Biochemist: The target is a DUF3109 domain-containing protein from the Bacteroidota/Chlorobiota group: MFTIAEIEVHQSIAETKFSCDLNACKGACCTFPGGRGAPLQDDEVQEIQEAFPFIKEYLPERHRSVIDQFGLVDGESGYYATQCIDGKACVFVYYDNDIAKCSFERAYYEKKISWQKPLSCHLFPIRIGRTENNGKEIHFEYFSECAPALDKGKNENIALNHFVSTPLERAFGKEWTEELNKRIETVQ

The starting nanobody, numbered sequentially, is: AVQLQASGGGFVQPGGSLRLSCAASGFTFTLYSMGWFRQAPGKEREFVSAINLSGGSTYYADSVKGRFTISRDNSKNTVYLQMNSLRAEDTATYYCAAKPFLFGNIRSLKSYSYWGQGTQVTVSS

Here is the predicted structure of the unmutated complex.
Amino acid sequence: MFTIAEIEVHQSIAETKFSCDLNACKGACCTFPGGRGAPLQDDEVQEIQEAFPFIKEYLPERHRSVIDQFGLVDGESGYYATQCIDGKACVFVYYDNDIAKCSFERAYYEKKISWQKPLSCHLFPIRIGRTENNGKEIHFEYFSECAPALDKGKNENIALNHFVSTPLERAFGKEWTEELNKRIETVQ
Amino acid sequence: AVQLQASGGGFVQPGGSLRLSCAASGFTFTLYSMGWFRQAPGKEREFVSAINLSGGSTYYADSVKGRFTISRDNSKNTVYLQMNSLRAEDTATYYCAAKPFLFGNIRSLKSYSYWGQGTQVTVSS
Repeated sequence: MFTIAEIEVHQSIAETKFSCDLNACKGACCTFPGGRGAPLQDDEVQEIQEAFPFIKEYLPERHRSVIDQFGLVDGESGYYATQCIDGKACVFVYYDNDIAKCSFERAYYEKKISWQKPLSCHLFPIRIGRTENNGKEIHFEYFSECAPALDKGKNENIALNHFVSTPLERAFGKEWTEELNKRIETVQ
Repeated sequence: AVQLQASGGGFVQPGGSLRLSCAASGFTFTLYSMGWFRQAPGKEREFVSAINLSGGSTYYADSVKGRFTISRDNSKNTVYLQMNSLRAEDTATYYCAAKPFLFGNIRSLKSYSYWGQGTQVTVSS
């Protein structure tokens, strides 16, 4: 555990090799059973509302019906999450040859919107939590569905912090991310 | 200011028909699902029908399925409830309401942010 600008970084971040293998996992991070969808910051609720007109046609009919009945998001201020299907798939998932993919990210790459996906999904498998003093901490969270990603990261020598550098810069800024990289290189 | 003005209620015999209208102003109508609720004297307000932003999906309480039809005209900022085969138990004040599309159960009273004053429907011989 070390600290950068009041954010506690668990040693698992520094020790993990990781690279997603979507052909092996089929986008399992978007379909994990858990009762709720992806955690959202309060300001991301507006991003989802503004993005929805551009992504609605990508969605399966069942997903659109759930949105009509229950809304785009679940929860309340400080506790929002994306709506989900049967406590499993995020409502904003579509399928491309059995691979679960984010409809926001598709619209983002097609240049229809400027917001890529929920930050929590972008940082995955890094999770943001709270310390005992209500500060922020980050850690790697293991999921068995991502075992191929751990193998691929090891085989290709891809450090987790480099794999998720873009969402780290989005979350904490470029200077913070560069300091993280320096600290991890020093430990190695 | 937000206004929902319900009209079209009245007295009708069993088996008759009425068409309720609800004209909306003061908010972006196409960003809201619209619903009809009703309240008989001494009873709780209950869900009757709802319609999504575009009018493509409609929802009904079991007690009114097949008899009532909800529709909306986004060019007139108006939602309608066509009530056919009316029964004595349909007697109530009917309220239109607007729900933000973003969240909340379309059948739940607490999900609706804006409410009309209601219009009385009385079904009696």

Structural biologist: All structures and effects on binding here are computed, not measured.

Biochemist: What does Ile106Arg do in the binder's CDR3?

Structural biologist: It is predicted to bind worse. Ile106 rests against target Gln69, and their backbones share a hydrogen bond. With arginine, no reliable pose emerges, so I can only infer that a long, charged side chain suits this spot poorly.

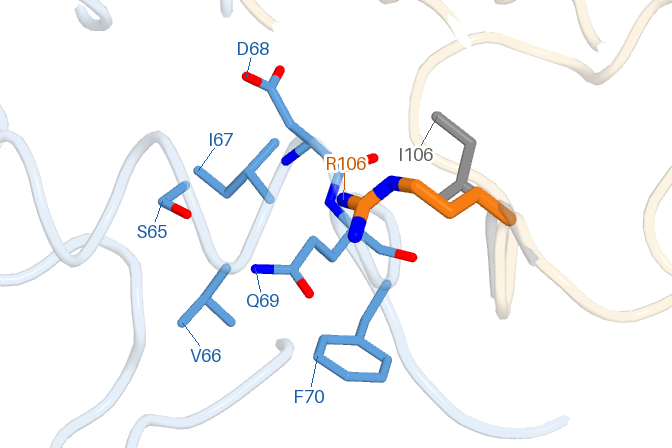
Ile106Arg overlaid on the earlier pose near target Gln69, with the old side chain gray, the new one orange and target residues blue. These views use one predicted model apiece and draw its polar contacts as dashes; the text follows the consensus of the predictions, so the two can differ.

Biochemist: And Tyr59Ser, in CDR2?

Structural biologist: Predicted binding is worse. The tyrosine lies against target Gln69, whereas the serine variant cannot be placed with confidence. Serine is probably too short to replace the ring's packing.

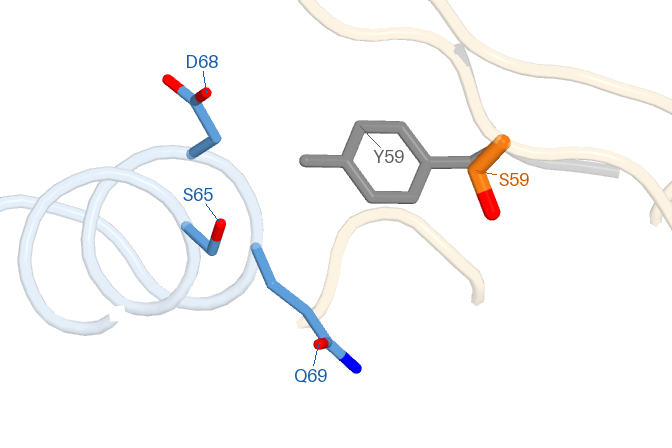
Tyr59Ser beside target Asp68 and Gln69.

Biochemist: What about Asn52Met, in the same loop?

Structural biologist: That is also predicted to bind worse. Asn52 touches target Asp68 and hydrogen-bonds to it. Methionine leaves the pose uncertain, perhaps because its side chain cannot donate that bond. The starting design remains the incumbent.

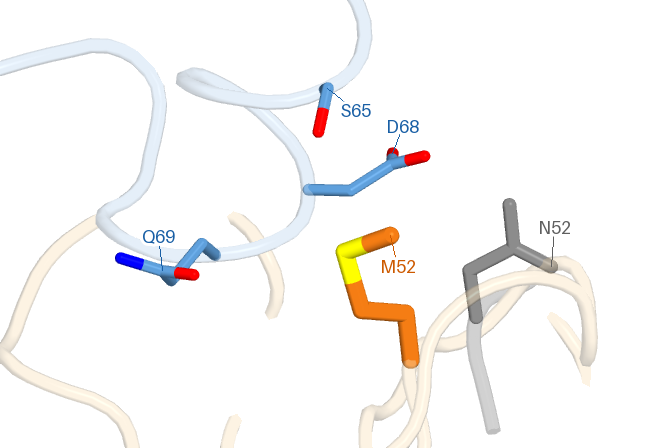
Asn52Met near target Ser65, Asp68 and Gln69.

Biochemist: How does Phe103Leu fare in CDR3?

Structural biologist: It is predicted to bind far better and becomes the incumbent. Both side chains sit against target Val73, so the contacts do not explain the gain. The smaller leucine may fit that nonpolar surface more comfortably.

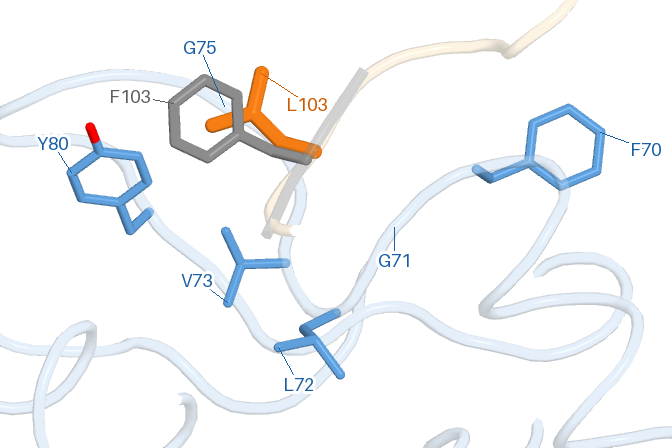
Phe103Leu with target Val73, Gly75 and Tyr80.

Biochemist: What follows from Ser57Arg, in CDR2?

Structural biologist: Far worse predicted binding. Serine hydrogen-bonds to target Asp68, while arginine finds no lasting partner, and the binder shifts position. A nearby aspartate does not guarantee that an added positive charge will form a salt bridge.

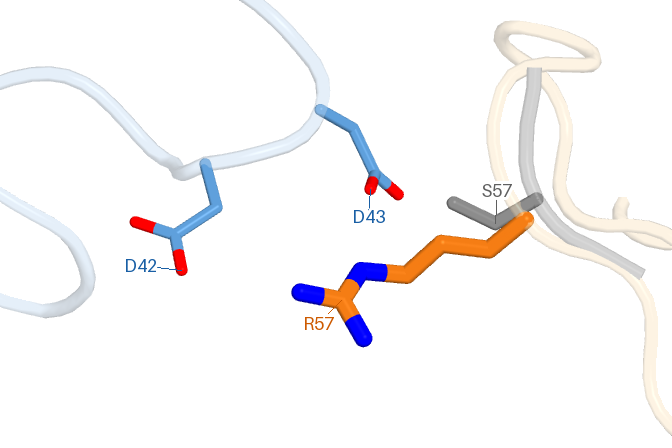
Ser57Arg near target Asp42 and Asp43, with the old binder overlaid on the new pose.

Biochemist: And Leu102Phe, in CDR3?

Structural biologist: This change is predicted to bind better and is carried forward. Like the incumbent's leucine, phenylalanine contacts target Val45, Gln49, Leu72 and Val73, with backbone hydrogen bonds to the latter two. Binder Leu103 now also reaches target Asp74 and Tyr80. The ring may fill this largely hydrophobic patch more fully and help seat its neighbour.

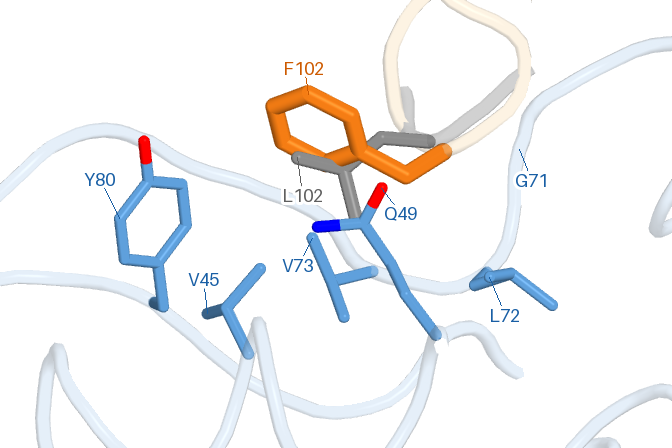
Leu102Phe among target Val45, Gln49, Leu72 and Val73.

Biochemist: What does Phe102Ile do there?

Structural biologist: It is predicted to bind worse. The backbone bonds survive, but isoleucine loses the packing against target Val73, and binder Leu103 loses target Tyr80. Shape seems to matter alongside hydrophobicity, since isoleucine branches close to the backbone and covers less surface.

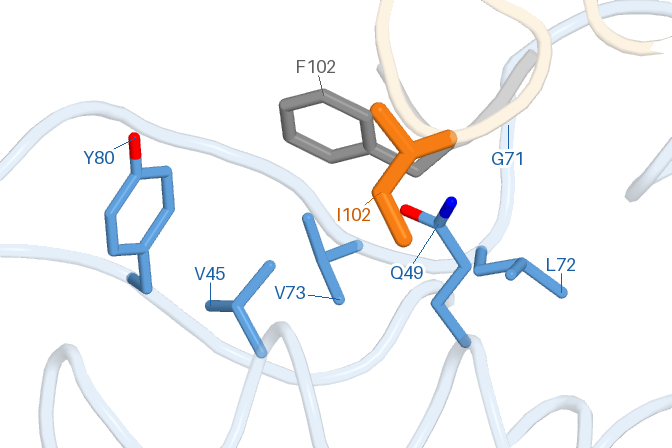
Phe102Ile with target Leu72, Val73 and Tyr80.

Biochemist: Back in CDR2, how about Asn52Lys?

Structural biologist: The prediction is far worse binding. Asparagine's hydrogen bond to target Asp68 gives way to a complex with no dependable arrangement. Lysine could pair with aspartate in principle, but may be too long here.

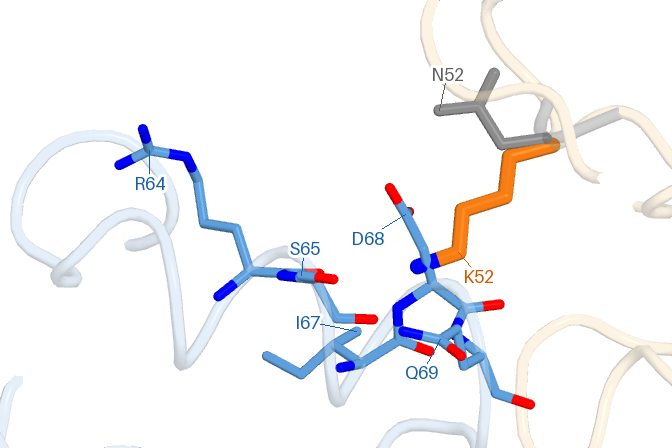
Asn52Lys superimposed on the earlier pose near target Arg64 and Asp68.

Biochemist: And Asn52His?

Structural biologist: It too is predicted to bind far worse, with no trustworthy pose. Histidine can donate a hydrogen bond, but its bulkier ring probably cannot reproduce the way asparagine meets target Asp68.

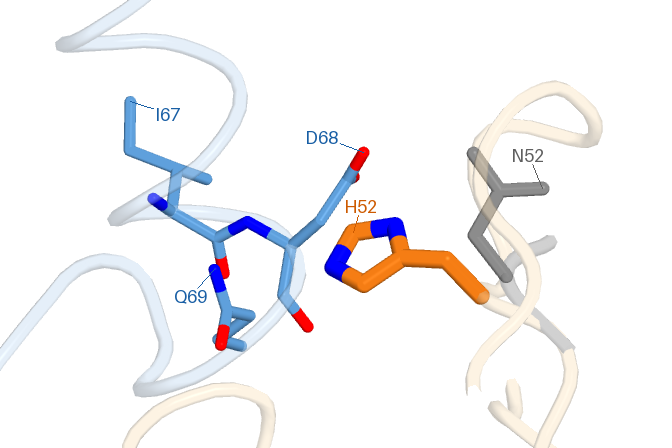
Asn52His placed on the earlier pose beside target Ile67, Asp68 and Gln69.

Biochemist: What happens with Phe101Tyr, in CDR3?

Structural biologist: It is predicted to bind about as well, so the incumbent keeps Phe101. That ring nestles against target Phe52, Ile67 and Leu72. Tyrosine retains the first two and trades Leu72 for packing and a hydrogen bond with target Asp68, to which binder Tyr59 now also bonds. The polar gains may merely offset the lost hydrophobic contact.

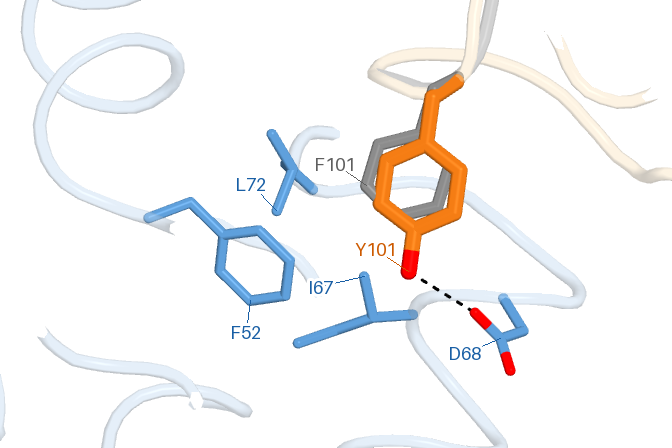
Phe101Tyr among target Phe52, Ile67, Asp68 and Leu72.

Biochemist: What if Leu103Phe restores the original residue?

Structural biologist: Binding is predicted to be worse, so leucine stays. Phenylalanine keeps leucine's contacts with target Val73, Asp74 and Tyr80, and even adds Gly75. Touching more residues need not mean fitting better, and both trials at this position favor leucine.

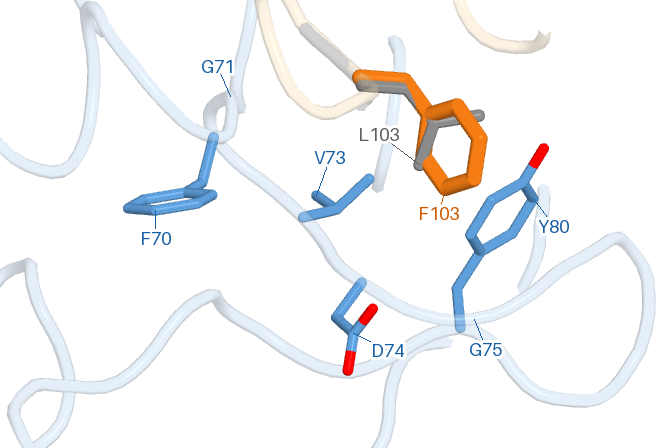
Leu103Phe beside target Val73, Asp74, Gly75 and Tyr80.

Biochemist: How does Ser57Tyr compare with the incumbent?

Structural biologist: It is predicted to bind far worse. Tyrosine leans on target Asp68 but loses serine's hydrogen bond to it, bonding to target Glu61 instead. Together with the arginine trial, this suggests that the position needs a small side chain placing its hydroxyl right at Asp68.

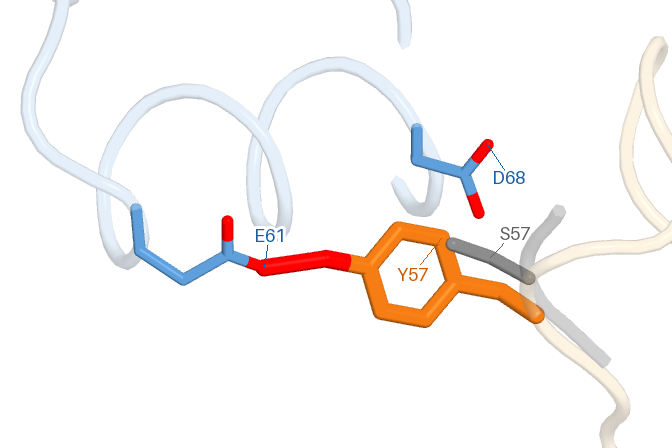
Ser57Tyr with target Glu61 and Asp68.

Biochemist: And Ser54Glu, also in CDR2?

Structural biologist: That variant is predicted to bind better and becomes the incumbent. Neither serine nor glutamate makes a persistent target contact. Elsewhere, binder Asn52 gains a hydrogen bond to the backbone of target Asp68, and binder Tyr59 also bonds to that aspartate. The effect may be indirect, through how the loop sits.

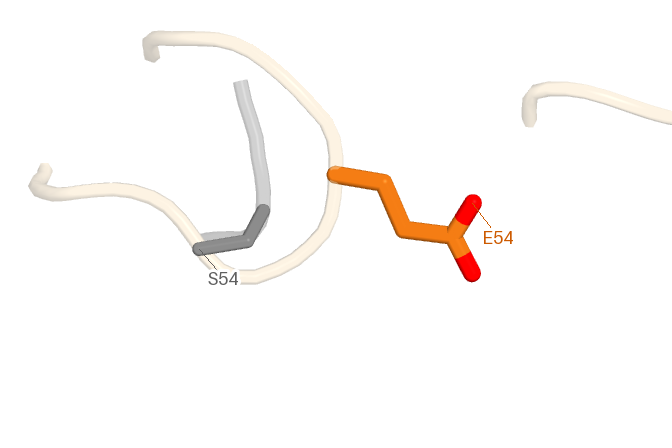
Ser54Glu, with no target residue close enough to draw.

Biochemist: What does Phe102Asn do in CDR3?

Structural biologist: Predicted binding is far worse. Phenylalanine covers target Val45, Gln49, Leu72 and Val73, while the asparagine variant has no convincing placement. A small polar amide is presumably a poor partner for this mostly nonpolar patch.

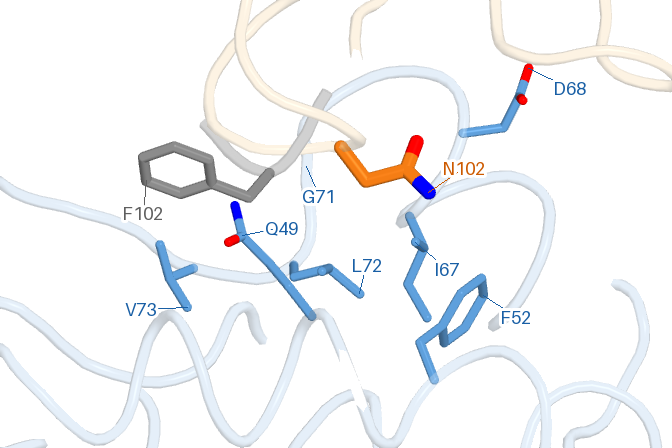
Phe102Asn near target Gln49, Leu72 and Val73.

Biochemist: And Asn52Lys, now that the binder carries Glu54?

Structural biologist: Again it is predicted to bind far worse. Asn52 now holds target Asp68 by both side chain and backbone, and lysine leaves the pose unresolved. The added acidic residue in the loop does not rescue it.

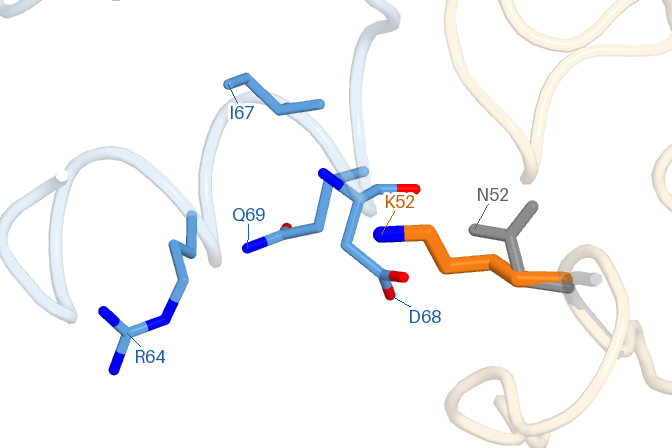
Asn52Lys overlaid on the earlier pose near target Arg64, Ile67 and Asp68.

Biochemist: Which design comes out best overall?

Structural biologist: Ser54Glu + Leu102Phe + Phe103Leu, which is predicted to bind far better than the start and has a confidently modelled interface. Its sequence is: AVQLQASGGGFVQPGGSLRLSCAASGFTFTLYSMGWFRQAPGKEREFVSAINLEGGSTYYADSVKGRFTISRDNSKNTVYLQMNSLRAEDTATYYCAAKPFFLGNIRSLKSYSYWGQGTQVTVSS

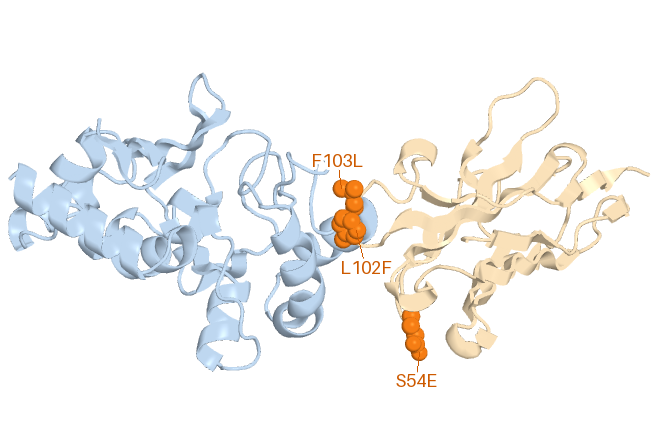
The whole final complex, with the target pale blue, the binder pale orange and side chains that differ from the start as orange spheres.

Biochemist: So what does this target want from a binder?

Structural biologist: The predictions favor a hydrophobic CDR3 beside a closely fitted polar CDR2. In CDR3, that means an aromatic ring at 101 against target Phe52 and Ile67, phenylalanine at 102 over target Val45, Leu72 and Val73, and leucine at 103 by target Val73 and Tyr80. Binder Phe102, Gly104 and Ile106 add backbone hydrogen bonds along the target stretch from Gln69 to Val73.

In CDR2, they favor Asn52, Ser57 and Tyr59 all hydrogen-bonding to target Asp68, with Glu54 apparently helping indirectly. They disfavor larger side chains at binder positions 52 and 57, even positively charged ones, as well as serine at 59, isoleucine or asparagine at 102, phenylalanine at 103 and arginine at 106.